Student: A phenylalanine on a helix of the bacterial endoribonuclease VapD sits in the middle of the site facing this 90-residue minibinder.

The target sequence is: MFAIAFDLIVADTVQHHPSHNASQAYADIRATLTGLGFEWRQGSLYTTDNDSMASIFAAISALKALPWFPLSVRDIRAFRVENWSDFTTIVKGGG

The starting binder is: EFPLKYGTNPVNTDGLEIYFIKEEDYYKQGLKYKAPAMSFITLFRILERYIKKKIYDKRPLVIERKDGTFALLLYNKNGELIEEVEEEDQ

Co-folded model of the target and the binder:
């Protein structure tokens, strides 16, 4: 499983995104990444079950091609997820 | 045929088809390579340069190594290896 995580600079995003709206910018990223086979997990974290780095290349290329994204992103990283554990239920008291 | 017999998902970016294959699947075809490993960042820069310069007469084959690095091979339309790409110093 591969993941992409990014962070946007809100002021730059509002300035450079055509809508001048950060929520719309996040929605556009989500549409782009889900269209390339990524699943939104939480915050700015997206994953794919594709076992090839091809999906990462496509995703980075697509985001870079958005005119506003290079001007607005603080950082963007990709990584392999060898082990995934969801502690949500335990933390919230399920046991 | 070559490069697309096993385990590859082509990526089309601006008309350039880029093929990815895991190293073990490449070896299963009875093939070898000597191209040095490169980081994903270096790979991305090289491929982006090919796209920007519209170098579409080459067929890039990216070999994915278990350690998260890559080797890049360029094939012609006849499936013949024409270049093993060396990592450029950063």

What surrounds that ring?

Tutor: The structures and effects here all come from computer prediction, with nothing measured. Target Phe57 meets binder Val11, Ile18 and Phe20 from the first two strands, and Phe40, Phe44 and Leu47 from the second helix. Nearby lie the target's nonpolar Met53, Ala54, Ile56 and Ile60, flanked by Asp51, Ser52 and Lys64. Each design builds on the current lead, the best so far, and is compared with it.

Student: Does the Phe40Leu design hold the target more tightly?

Tutor: Seemingly not; its predicted grip loosens. Phe40 rests against target Met53, Ile56 and Phe57, whereas leucine only grazes the first two, and binder Phe20 loses Met53 as well. Leucine is probably too small for this space.

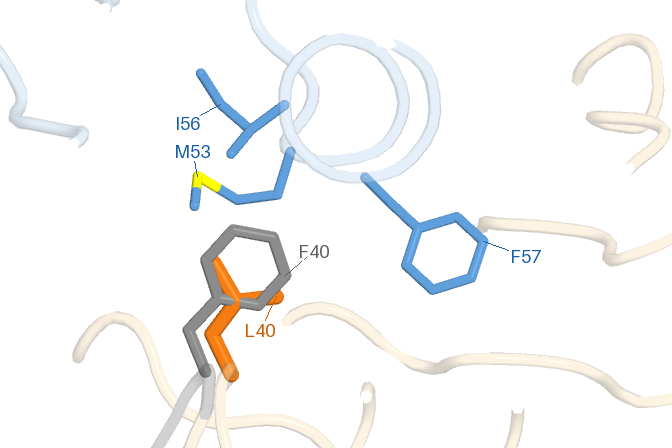
Phe40Leu, with the old side chain in gray, the new in orange, and target Met53, Ile56 and Phe57 in blue. Each close-up shows one of several predicted models, with close polar atoms joined by dashes; the text follows the consensus of the predictions, so the two can differ.

Student: What is the impact of Phe40Tyr with Glu64Asp?

Tutor: Predicted binding strength falls sharply. Neither new residue can be placed reliably. Tyrosine adds a hydroxyl at a nonpolar patch, and aspartate shortens a third-strand side chain that hydrogen-bonds to target Ser52 and the Met53 backbone. Either could be responsible.

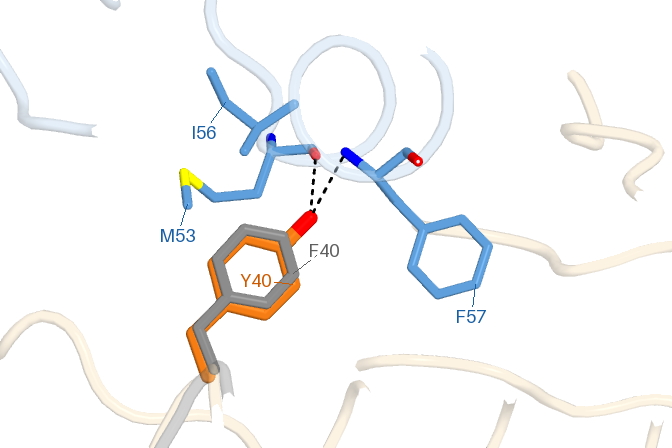
Phe40Tyr beside target Met53, Ile56 and Phe57.

Student: Would Asn9Glu with Glu48Asp improve, impair or maintain binding?

Tutor: They likely maintain it, by prediction. Position 9, on the first strand, gives up only a faint touch on target Asn50 and Ala54. On the second helix, Asp48 no longer lies against target Lys64 but keeps the salt bridge, while binder Phe44 gains contact with that lysine.

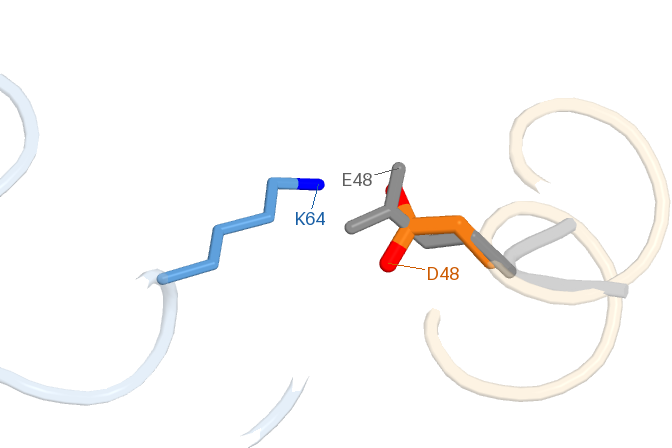
Glu48Asp beside target Lys64.

Student: Is Phe40Arg predicted to bind more strongly?

Tutor: No, it appears to bind more weakly. The arginine's placement is uncertain, but a charge plausibly suits target Met53, Ile56 and Phe57 less well than the ring does.

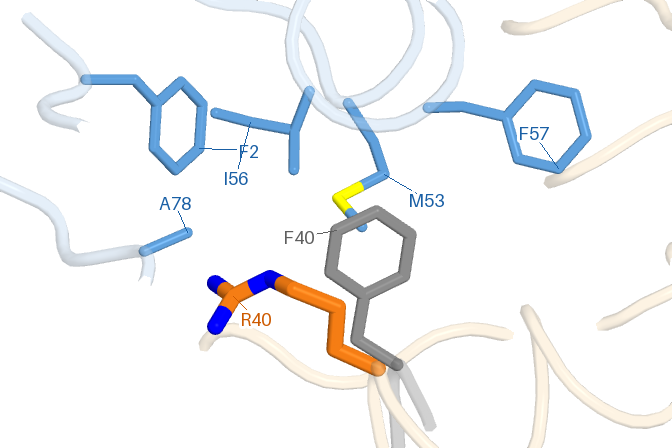
Phe40Arg with target residues including Met53, Ile56 and Phe57.

Student: Do Asn9Lys and Ile41Ser leave affinity intact?

Tutor: No, computed affinity drops. Lys9 loses the light touch on target Asn50 and Ala54, and helix position 41 has no lasting target contact before or after. The contacts don't explain this loss.

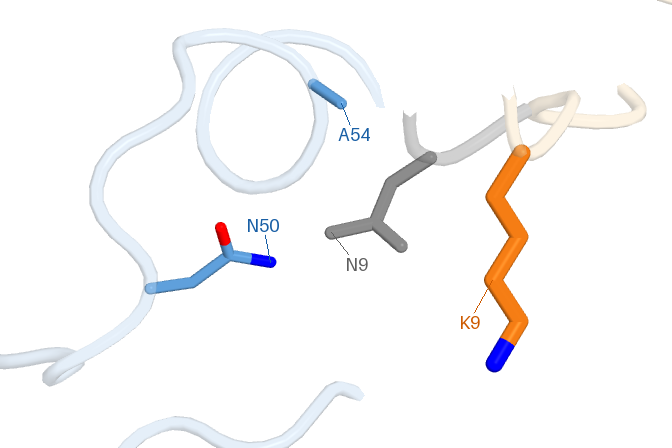
Asn9Lys with target Asn50 and Ala54.

Student: How would you summarise Val11Glu?

Tutor: Essentially unaltered binding is predicted. Valine touches target Ala54, Phe57 and Ala58, while glutamate keeps only Ala58, so this position's other contacts seem dispensable.

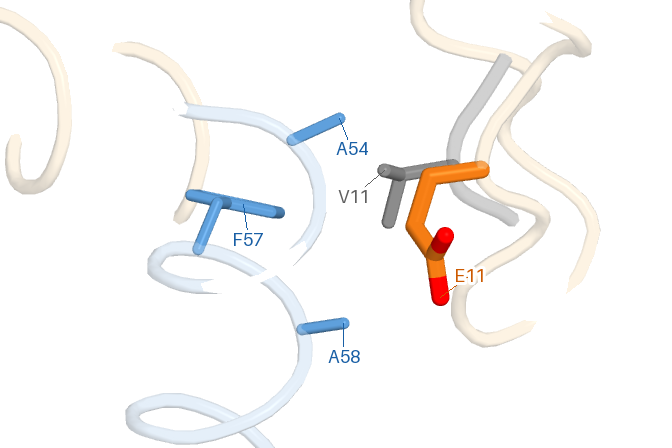
Val11Glu with target Ala54, Phe57 and Ala58.

Student: Do Phe20Trp and Glu86Ser give a tighter hold?

Tutor: Seemingly yes, as modelled, and this becomes the current lead. Tryptophan covers the same target residues, Met53, Ala54 and Phe57, with a broader ring. Binder Thr13 now reaches Phe57, while Val11 leaves target Ala58. Loop position 86 has no stable target contact either way, so tryptophan is the likelier cause, though the swaps aren't separated.

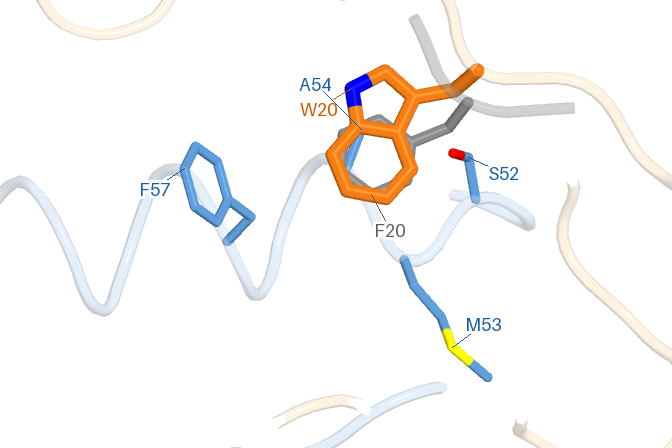
Phe20Trp with target Ser52, Met53, Ala54 and Phe57.

Student: What does Lys22Gly do to binding strength?

Tutor: It is predicted to be about the same. Lys22, on the second strand, lies against target Asp51, forming a salt bridge and a hydrogen bond to its backbone. Glycine loses all of that. Perhaps competition from water makes these polar contacts worth little.

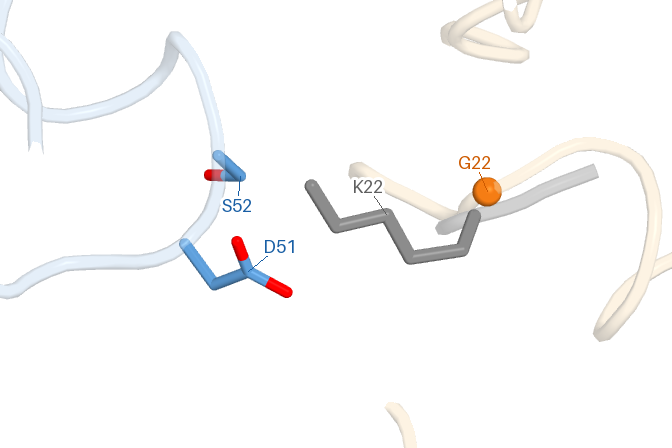
Lys22Gly with target Asp51 and Ser52.

Student: What is your estimate for Trp20Phe with Lys52Glu?

Tutor: The pair is expected to impair binding. The smaller ring still meets target Met53, Ala54 and Phe57, but binder Thr13 loses Phe57 and Phe44 loses target Ser61. Glu52 removes a positive charge near target Lys64 without forming a lasting contact. This fits a preference for tryptophan, again without isolating it.

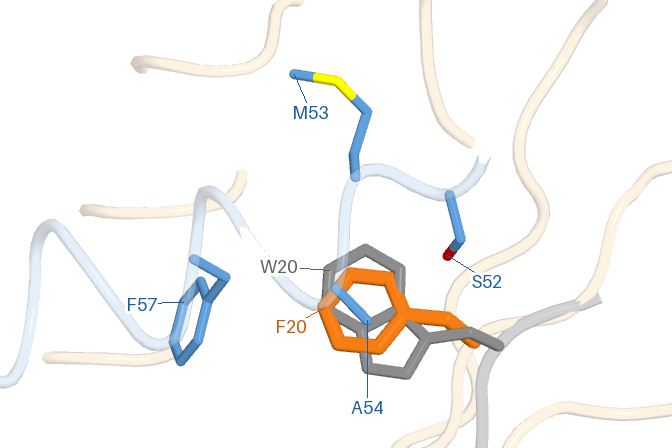
Trp20Phe with target Ser52, Met53, Ala54 and Phe57.

Student: Is Glu48Phe predicted to bind more strongly?

Tutor: No, it appears weaker. Phenylalanine still leans on target Lys64 but cannot form the salt bridge. Since the aspartate design keeps that bridge and holds level, the negative charge seems to be what matters.

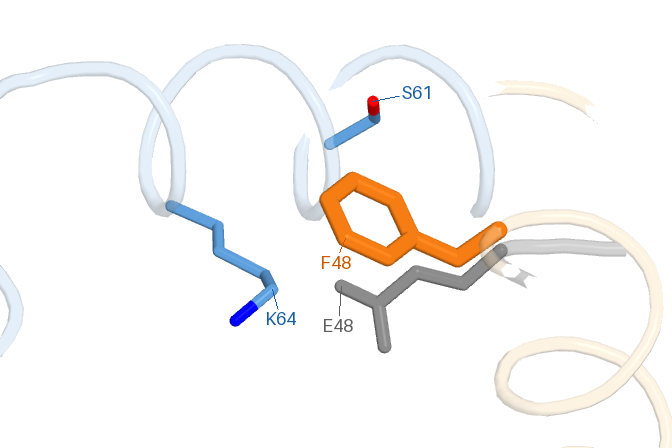
Glu48Phe with target Ser61 and Lys64.

Student: Does Thr13Val leave affinity unchanged?

Tutor: No, predicted affinity actually increases, and the swap joins the current lead. Both side chains touch target Phe57 from the first strand, but valine replaces a hydroxyl with a methyl, probably a better neighbour for the ring. The gain comes despite binder Phe44 losing target Ser61.

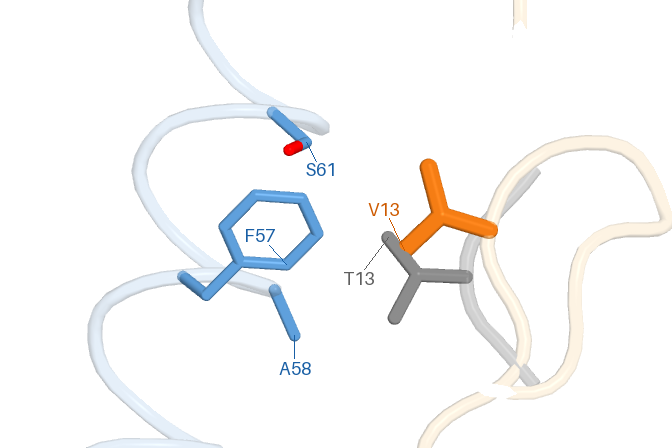
Thr13Val with target Phe57, Ala58 and Ser61.

Student: What is the consequence of Phe44Arg with Glu48Ile?

Tutor: Greatly reduced binding is predicted. Arg44 still meets target Phe57 and Ile60, but brings charge to that nonpolar surface. Ile48 loses the bridge to target Lys64 and merely brushes Ser61, and binder Glu64 loses its hydrogen bond to target Ser52. Both swaps may contribute.

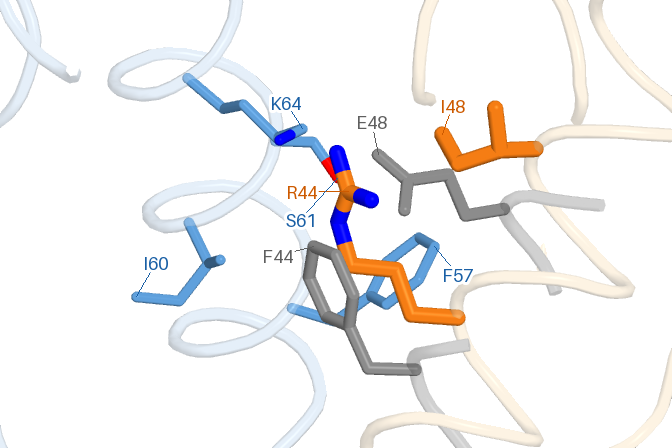
Phe44Arg and Glu48Ile with target Phe57, Ile60, Ser61 and Lys64.

Student: Does Lys53Arg tighten the binder's hold?

Tutor: Seemingly not; the modelled grip stays similar. This helix position stays positive and engages the target in neither form. Binder Ile51 picks up target Phe57, without evident benefit.

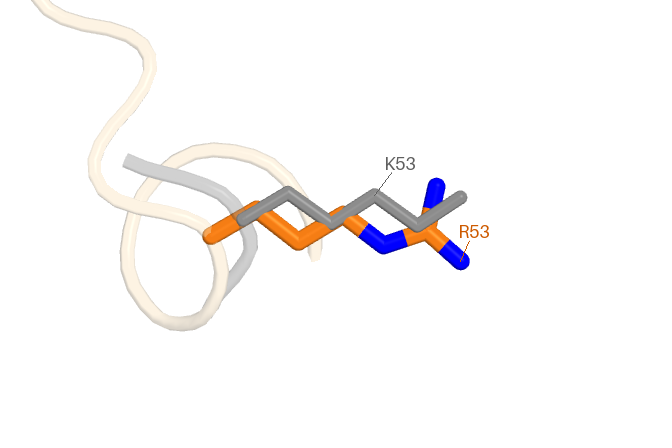
Lys53Arg, with no target residue near enough to draw.

Student: What impact does Glu83Gln have?

Tutor: Computed binding strength is essentially unaffected. Neither residue makes lasting target contact from the fifth strand, so the lost charge probably matters little.

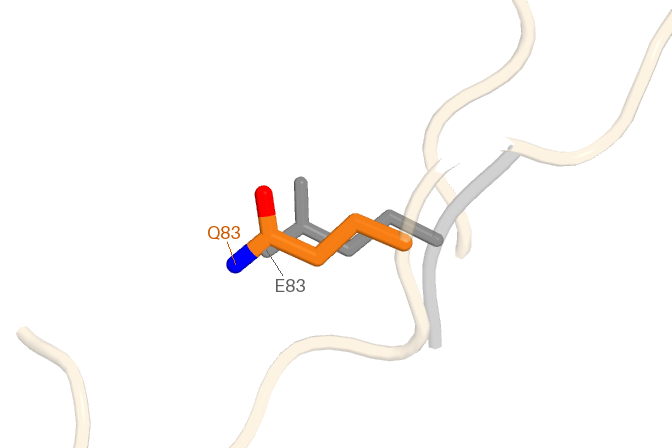
Glu83Gln, with no target residue near enough to draw.

Student: Would Lys22Arg with Phe44Met improve, impair or maintain binding?

Tutor: They likely impair it, by prediction. Arg22 keeps only the salt bridge to target Asp51, and Met44 still touches target Phe57 and Ile60. Because position 22 tolerates even glycine, suspicion falls on trading a flat, rigid ring for flexible methionine, though that is an inference.

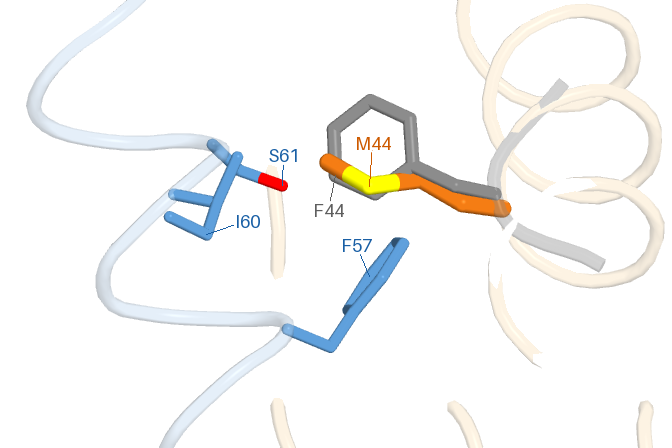
Phe44Met with target Phe57, Ile60 and Ser61.

Student: Is Ile55Ala predicted to bind more strongly?

Tutor: Yes, it appears to, and it becomes the current lead. Neither side chain at this loop position has a stable target contact, but binder Ile51 now settles against target Phe57. The effect may be indirect, yet that contact also appears with Lys53Arg without a gain, so it is an incomplete explanation.

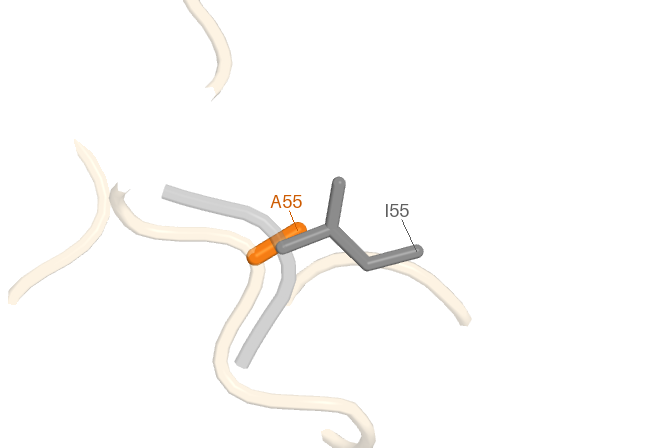
Ile55Ala, with no target residue near enough to draw.

Student: Does Ile18Arg leave affinity intact?

Tutor: No, predicted affinity drops steeply. Arginine touches target Phe57 as isoleucine does, but binder Ile51 loses that ring. New contacts from binder Trp20, Phe44 and Glu64 to target Ser52, Ser61 and Met53, respectively, don't compensate. Burying a charge in this nonpolar cluster is probably costly.

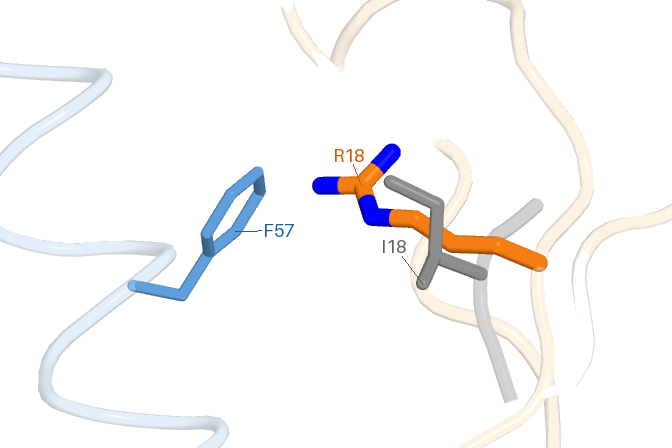
Ile18Arg beside target Phe57.

Student: How would you sum up Val13Ile?

Tutor: Little change in expected binding. Isoleucine only skims target Phe57 and Ser61, where valine sits against Phe57. Binder Ile51 loses that ring, while Val11 gains it and target Ala58, so the shifts may cancel.

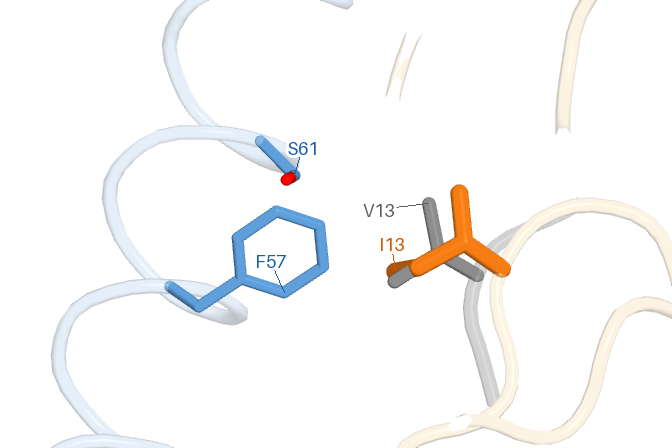
Val13Ile with target Phe57 and Ser61.

Student: Which design is best overall?

Tutor: The one carrying Thr13Val, Phe20Trp, Ile55Ala and Glu86Ser. It is predicted to bind far better than the start, with a confidently modelled interface.

Its sequence is: EFPLKYGTNPVNVDGLEIYWIKEEDYYKQGLKYKAPAMSFITLFRILERYIKKKAYDKRPLVIERKDGTFALLLYNKNGELIEEVSEEDQ

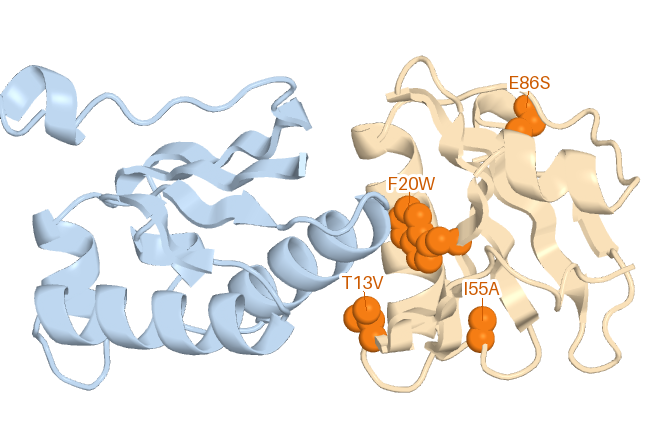
The final complex, with the target pale blue, the binder pale orange and the changed side chains as orange spheres.

Student: So what does this target want from a binder?

Tutor: The predictions favor a nonpolar enclosure for target Phe57 and its neighbours. On the binder, that means phenylalanine at 40 and 44, probably tryptophan at 20, valine or isoleucine at 13 and isoleucine at 18. Leu47, Ile51 and Phe70 complete the lining, though they are never varied, and alanine is preferred to isoleucine at loop position 55.

At the edges, they favor an acid at 48 facing target Lys64, and possibly binder Glu64's hydrogen bonds to target Ser52 and Met53. Binder positions 11, 22, 53 and 83 tolerate the swaps tried. The predictions argue against arginine at 18, 40 or 44, shrinking the aromatic side chains, and removing the charge at 48.